A Nanobody on a Strand, a Helix and an Arginine

A binder for this site has to satisfy several kinds of chemistry within a small area. The target is a bacterial DUF1257 domain-containing protein, and the site centres on a strand, Q27 to Q31, whose backbone can hydrogen-bond with a partner laid beside it. Along that strand, greasy L29 sits among the polar side chains of Q27 and Q31 and the aromatic ring of Y30. On one side lies a helix carrying Q18, E19 and E22, which is polar and negatively charged. On another lies a loop with R36, which is positively charged, and P43. A binder must therefore pair with backbone, cover grease and answer charges of both signs.

The target sequence is: MSRIVSIQTELRDAEILQECLEKLDCQVLYQKEGIRMPRARKPVQFLIHASGGTCGFRLTPEGRYEFVTDDMLLSRQQEFLQRLTQQYAYRKILKDAKAAGYHVVQEEVRGDRTIKLVVRKW

The binder is a nanobody, numbered here straight along its chain rather than by an antibody scheme. Every structure and every outcome described below is computed; none has been measured.

The starting design is: QVQLVESGGGLVQAGDSLRLSCAASGLTFISYVMGWFRQAPGREREFVASINSNDGEMYGTDSVKGRFAISRDNAKNTMYLQMNSLKPEDTAVYYCAAISQTGKLLTPQYWGQGTQVTVSS

Co-folded model of the target and the binder:
């Protein structure tokens, strides 16, 4: 029968993750202190009610989020996780560029789902 | 000053019904998603149900689906939780929350002090 599994991710920044999740068409509940996820032994900071079922993100002691879901639902949520990871990487690049004094002058989403950004410092 | 005051908790028998109320003041009630959370002894706080202001869309955890119904009266700045077919596992302190929404992200901002619900077998 199904089990709750945790998949390690490279997602670290809660604010960027919140921005990414705000753009999705599923309901997300955020609580820094954590919210109980059914059948999970540890709370999650982001509880997500997606069409494929309930999932979440739990902050680990190492500072990375784990994706928490039922193992029977993971394949159905693969596109969701891929899109989220792409959006996170894009926003992380923008945040880092702005902190270094750059601003975006060109943005393009290519057919292989990579994002081209041209930035310059002024 | 924002205040959320829950009422309606108590001791009941399994199978009974109970109606919780949450009276809100000091905020623009229609601007918030309103929600119920609960915390049983020795467990983390659990989401129970929430209700949007604009269309009354509701979300609820699976364990209460079909048994609990959430509603709100925007004219009275009050939210309700109708709890039917209560089970001992529903025993918890129930908290009202005023939840800000940005897109699809819900972030509880204000909490009540809680009301105890105890369901004996």
């Amino acid at each position: 029968m199904s089990r709750i599994v945790s998949i390690q991710t490279e997602l670290r920044d809660a604010e960027i993750l919140q921005e990414c999740l705000e753009k999705l068409d599923c309901q997300v509940l955020y609580q820094k202190e954590g919210i109980r996820m059914p059948r999970a032994r540890k709370p999650v900071q982001f509880l997500i009610h997606a069409s494929g079922g309930t999932c979440g993100f739990r902050l680990t002691p190492e500072g990375r989020y784990e994706f928490v879901t039922d193992d029977m639902l993971l394949s159905r949520q693969q596109e969701f996780l891929q899109r989220l990871t792409q959006q996170y990487a894009y926003r992380k690049i923008l945040k880092d560029a702005k902190a270094a004094g750059y601003h975006v002058v060109q943005e393009e989403v290519r057919g292989d789902r990579t994002i081209k950004l041209v930035v310059r410092k002024w | 000053q924002v205040q959320l005051v829950e009422s309606g908790g108590g001791l009941v028998q399994a199978g009974d019904s109970l109606r919780l109320s949450c009276a809100a003041s000091g905020l623009t009630f229609i601007s918030y998603v309103m929600g119920w959370f609960r915390q049983a002894p020795g467990r983390e706080r659990e989401f129970v149900a929430s209700i949007n202001s604009n269309d009354g869309e509701m979300y609820g955890t699976d364990s209460v689906k079909g048994r609990f119904a959430i509603s709100r009266d925007n004219a009275k700045n009050t939210m309700y939780l109708q709890m039917n077919s209560l089970k001992p596992e529903d025993t918890a302190v129930y908290y009202c929350a005023a939840i800000s929404q940005t897109g699809k992200l819900l972030t509880p901002q204000y909490w009540g002090q809680g009301t105890q619900v105890t369901v004996s077998s």

In its model, the binder's framework handles the loop: E46 forms a salt bridge with target R36, R45 pairs with R36 through backbone, E44 rests on P43, and F47 covers L29. R43 is less comfortable, its positive charge lying close to that of R36. CDR3 handles the strand and helix. K104 and L106 hydrogen-bond through their backbones to the strand, while T102 and L105 reach E22. This design is the first template, and each step edits the best design so far.

Step 1 makes Y59->S + P108->M. In the template, Y59 in CDR2 lies against target Q27, and P108 in CDR3 lies against L29. The pair ranks worse, so the template stays. The model does not settle on a position for either new side chain, so no replacement contacts can be described. Serine is much smaller than tyrosine and offers less surface to Q27, which may contribute, but the two edits are not separated.

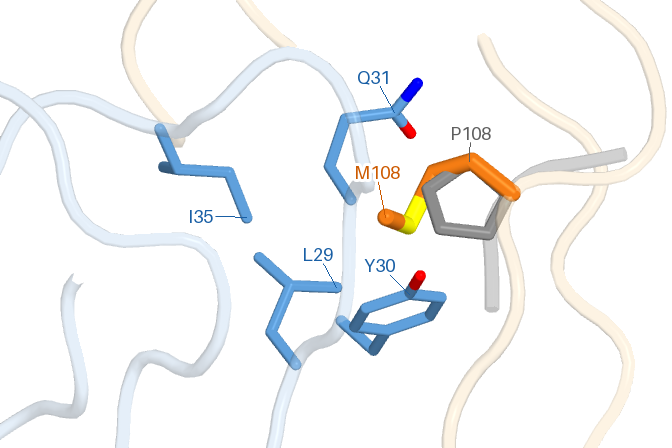
Close-up of P108->M, old side chain gray and new one orange, with target residues L29, Y30, Q31 and I35 in blue. Here and below, any dashes link polar atoms that lie close in one sampled model; the description keeps to bonds found in a majority of the models.

Step 2 makes Q101->K + T107->D, both in CDR3. Q101 has no lasting contact with the target, and T107 only grazes Y30. The modelled interface deteriorates, and the template is unchanged. Neither new residue is placed reliably. One plausible cause is the aspartate, since a charged group is a poor neighbour for the ring of Y30, though the lysine changed at the same time.

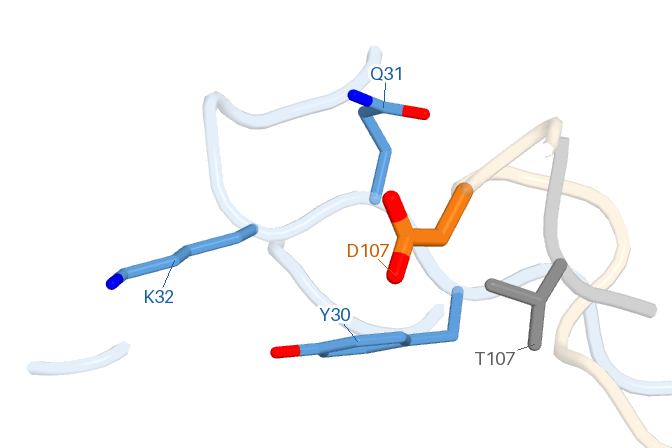
Close-up of T107->D, with target residues Y30, Q31 and K32.

Step 3 makes D55->G + G56->I in CDR2, where neither old residue holds a steady contact with the target. Predicted affinity rises, and this design becomes the new template. The new G55 and I56 do not touch the target either. The differences appear nearby: M58 now lies against Q27 and H49, Y59 lets go of Q27, and the backbone of K104 adds a hydrogen bond with E22. The edits may act indirectly, through the shape of the loop, but the contacts do not show how, or which edit matters.

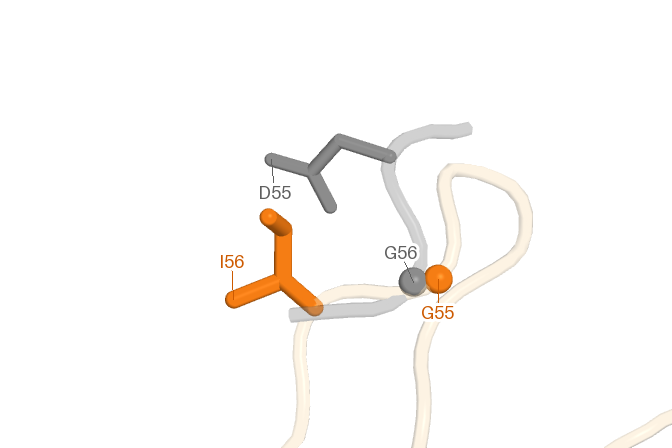
Close-up of D55->G + G56->I, with no target residue near enough to be drawn.

Step 4 makes a single edit, K104->G. K104 hydrogen-bonds through its backbone to E22 and V28, while its side chain lies over L24, D25 and C26. The variant ranks far worse, and the template from step 3 stands. The model gives no dependable position for G104. Glycine has no side chain to cover those three residues, so lost packing is a reasonable suspect in this setting.

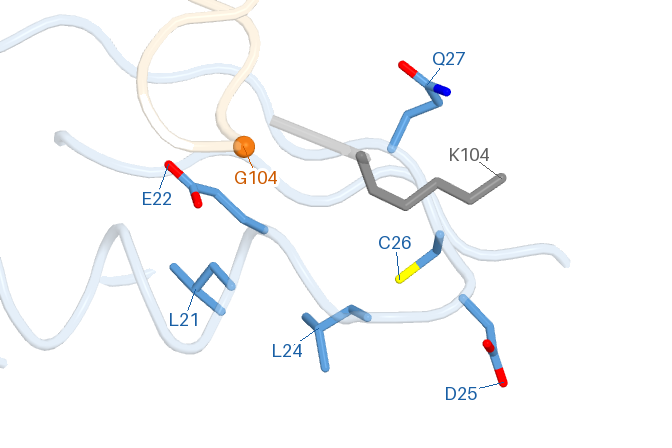
Close-up of K104->G, with target residues L21, E22, L24, D25, C26 and Q27.

Step 5 makes L106->I. L106 sits at the middle of the strand contact, its side chain against Q27 and L29 and its backbone hydrogen-bonded to V28 and Y30. The modelled interaction becomes much weaker, and the template stays. I106 cannot be placed with any certainty. Isoleucine is as greasy as leucine and of the same size, so the likely issue is shape: its side chain branches closer to the backbone.

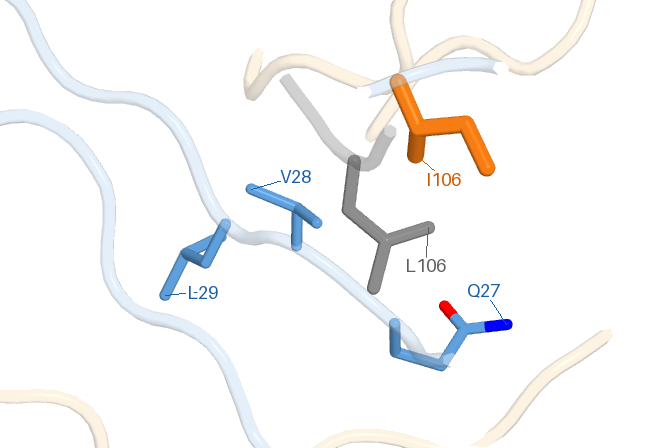
Close-up of L106->I, with target residues Q27, V28 and L29.

Step 6 makes K104->G + T107->I. The first edit is the one tried alone in step 4, removing the side chain that covers L24, D25 and C26; the second replaces a threonine that only grazes Y30. This time the design is predicted to bind far better, and it becomes the template. G104 keeps the backbone hydrogen bonds with E22 and V28 but not the lysine's packing, and I107 now rests against Y30. Because K104->G alone did badly on the same template, the isoleucine appears to make the difference, probably by offering Y30 a larger greasy surface. T107->I was not tried alone, so whether G104 helps it remains open.

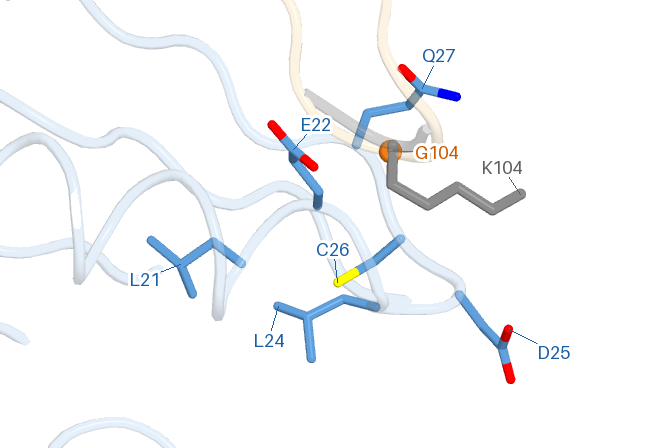
Close-up of K104->G, with target residues L21, E22, L24, D25, C26 and Q27.

Step 7 makes G103->N + L106->V. G103 comes only lightly near E22, while L106 still covers Q27 and L29 and pairs with V28 and Y30. Predicted affinity falls steeply, and the template is kept. Neither new residue has a trustworthy position. Valine is smaller than leucine and would fill less space over L29, but the asparagine could also be at fault.

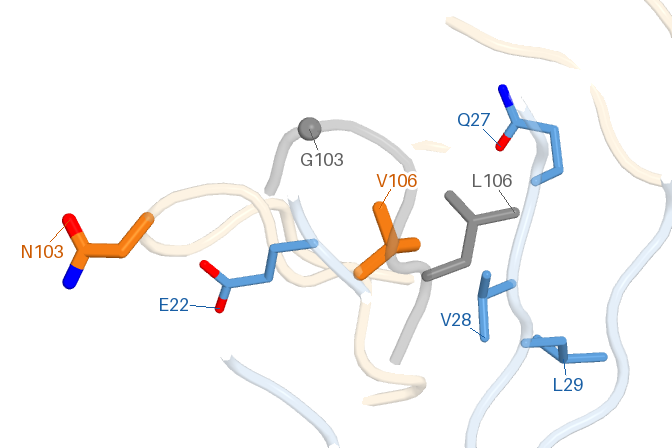
Close-up of G103->N + L106->V, with target residues E22, Q27, V28 and L29.

Step 8 makes T102->M + L106->F. T102 touches E22, and L106 holds its central place on the strand. The variant ranks far worse and is set aside. Both new side chains are left unresolved. Phenylalanine is bulkier than leucine and may not fit the same space, while methionine offers nothing to the charge of E22; the step cannot say which counts for more.

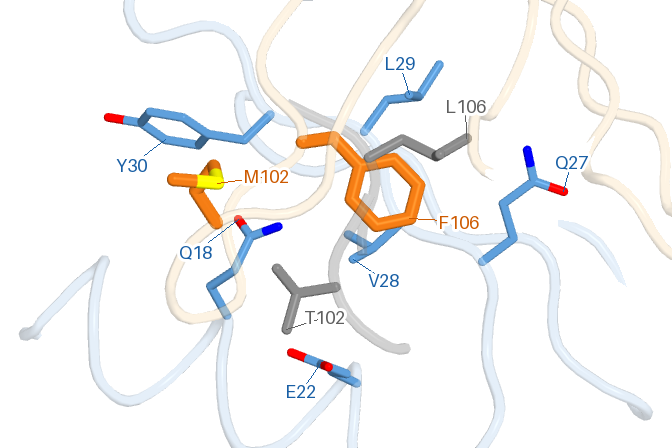
Close-up of T102->M + L106->F, with target residues Q18, E22, Q27, V28, L29 and Y30.

Step 9 makes L105->F + P108->N. L105 nestles against Q18, E22 and V28, and P108 covers L29. The modelled interface deteriorates badly, leaving the template as it was. No reliable contacts can be given for F105 or N108. A bulkier ring at 105 and a polar group facing L29 are both plausible faults, and they are not separated here.

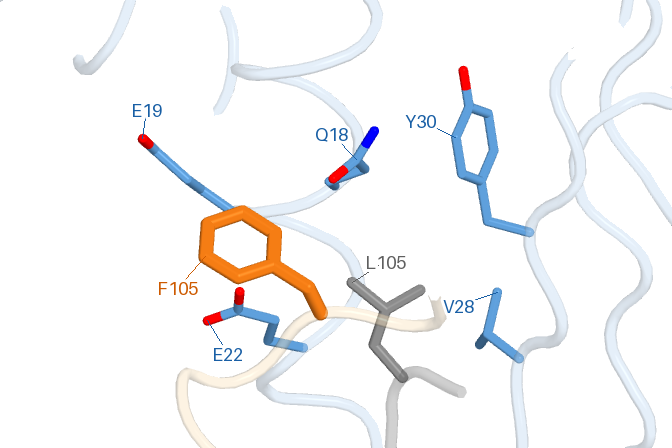
Close-up of L105->F, with target residues Q18, E19, E22, V28 and Y30.

Step 10 makes I107->S, which tests the residue resting on Y30. The variant is predicted to bind far worse, and the template keeps its isoleucine. S107 finds no well-defined position. Serine is small and polar, so the probable loss is greasy contact with the ring of Y30.

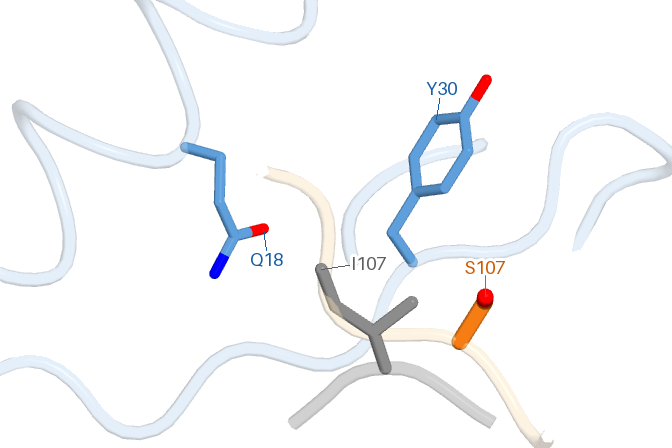
Close-up of I107->S, with target residues Q18 and Y30.

Step 11 makes P108->V, changing only the proline that lies on L29. The result is again far worse, and the template holds. V108 makes only faint contact with Y30 and Q31, and the contact with L29 is gone. Valine is greasy too, so greasiness alone does not seem to be enough; proline's rigid ring may help to hold the loop in shape.

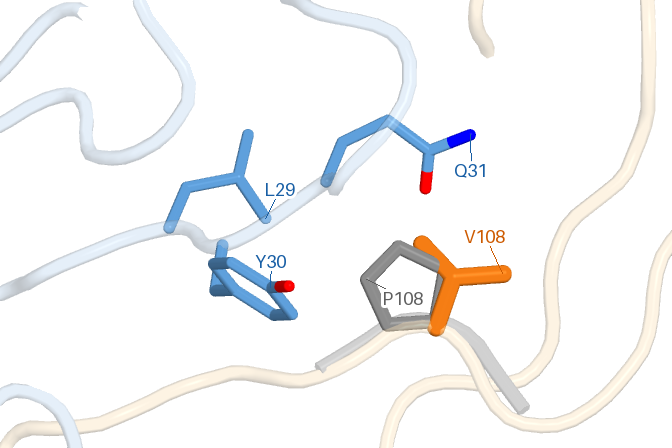
Close-up of P108->V, with target residues L29, Y30 and Q31.

Step 12 makes I107->W + P108->I, altering the contacts with Y30 and L29 together. Predicted affinity drops sharply, and the template does not change. The model leaves both side chains without a clear position. Tryptophan is much larger than isoleucine and may be too big for the space beside Y30, but losing the proline could account for the result as well.

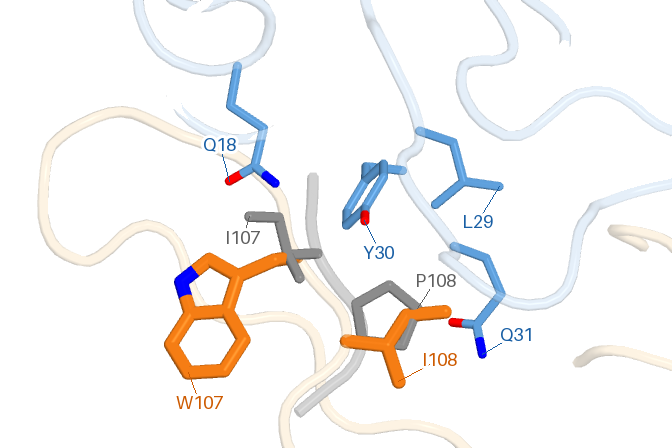
Close-up of I107->W + P108->I, with target residues Q18, L29, Y30 and Q31.

Step 13 makes L106->F + P108->T. Both old residues cover L29, and L106 also touches Q27 and pairs with V28 and Y30. The modelled interaction is far weaker, so the template remains. Neither F106 nor T108 is confidently located. Excess bulk at 106 and the loss of proline's ring at 108 are both possible causes.

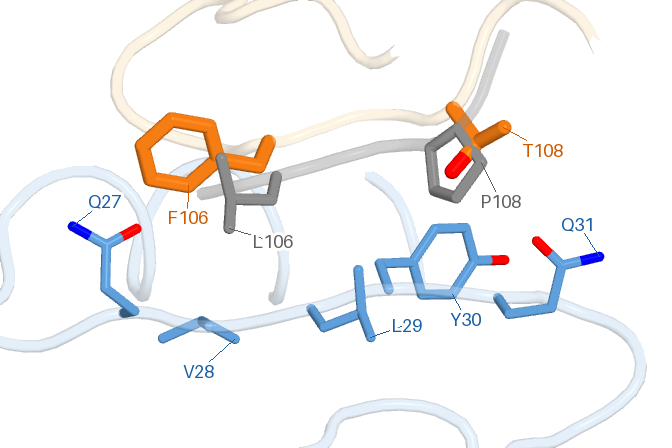
Close-up of L106->F + P108->T, with target residues Q27, V28, L29, Y30 and Q31.

Step 14 makes L106->Q, a polar side chain of roughly leucine's length. The variant ranks worse, and L106 stays in the template. Here the new contacts are clear: Q106 keeps the backbone hydrogen bonds with V28 and Y30, still lies on L29, and gains a hydrogen bond to Q27. An extra hydrogen bond evidently does not guarantee a better prediction. A likely reason is the cost of placing a polar amide against greasy L29.

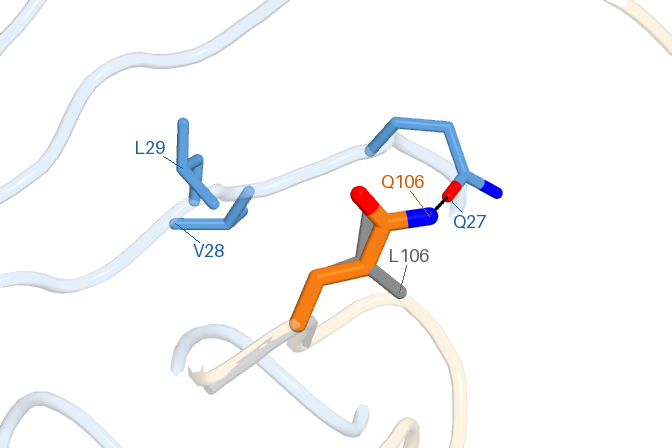
Close-up of L106->Q, with target residues Q27, V28 and L29.

Step 15 makes T102->R, at the CDR3 position that touches E22. The modelled interface improves, and the variant becomes the template. R102 still lies against E22, now forms a salt bridge with it, and adds a hydrogen bond to Q18. The likely reason is charge: a positive side chain answers the negative one on the helix, which threonine could not do.

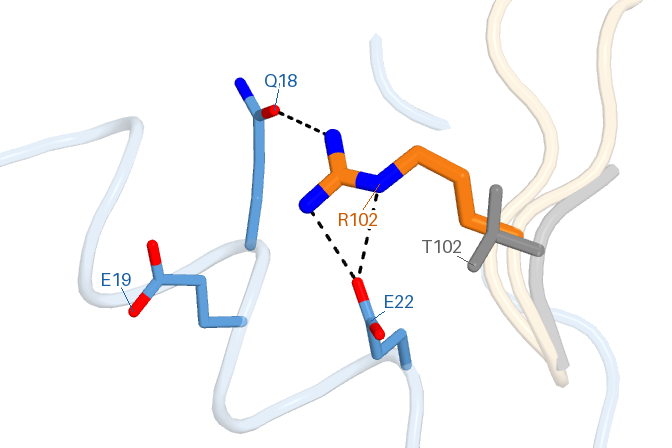
Close-up of T102->R, with target residues Q18, E19 and E22.

This is the best design of the series, and it ranks far better than the starting one. It carries D55->G, G56->I, T102->R, K104->G and T107->I.

The final sequence is: QVQLVESGGGLVQAGDSLRLSCAASGLTFISYVMGWFRQAPGREREFVASINSNGIEMYGTDSVKGRFAISRDNAKNTMYLQMNSLKPEDTAVYYCAAISQRGGLLIPQYWGQGTQVTVSS

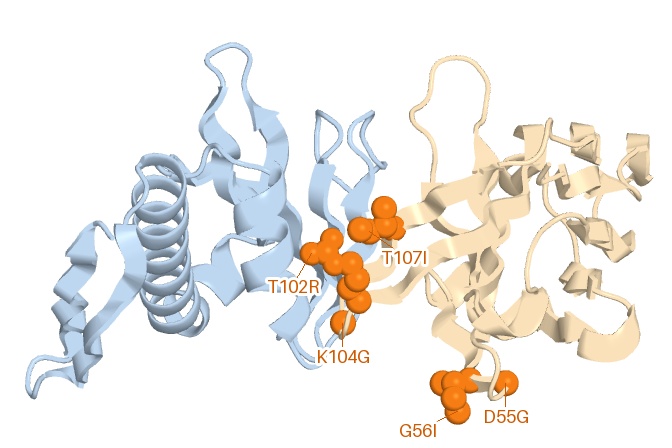
The whole final complex, target pale blue and binder pale orange, with the side chains that differ from the start shown as orange spheres.

What does this target want from a binder? The predictions favor a CDR3 that pairs with the strand through its backbone, as 104 and 106 do with V28 and Y30, while its side chains cover the surface around it. Position 106 carries the centre and favors leucine. Isoleucine and glutamine each did worse alone, and valine and phenylalanine did worse in company, so both the shape and the greasiness of leucine seem to matter.

Position 107 favors a mid-sized greasy residue against Y30. Serine there is predicted to be costly; aspartate and tryptophan also fared badly, though never alone. Position 108 favors proline: valine failed by itself, and every other replacement failed alongside a second edit. Leucine at 105 is worth keeping, with the caution that its only replacement came paired with a change at 108.

Facing the helix, position 102 favors a positive charge that can meet E22. At 104 the lesson depends on context: glycine is predicted to be harmful with threonine at 107 but is acceptable with isoleucine there. In CDR2, G55 and I56 came as a pair and helped without touching the target, so their benefit is best treated as real in the model but unexplained.

The framework was never edited, so its importance is inferred from contacts alone. E46 answers the charge of R36, R45 pairs with the same residue through backbone, and F47 covers L29. The predictions give no reason to disturb them, and they suggest avoiding small or polar side chains over Y30, polar ones over L29, and extra bulk in the middle of the strand contact.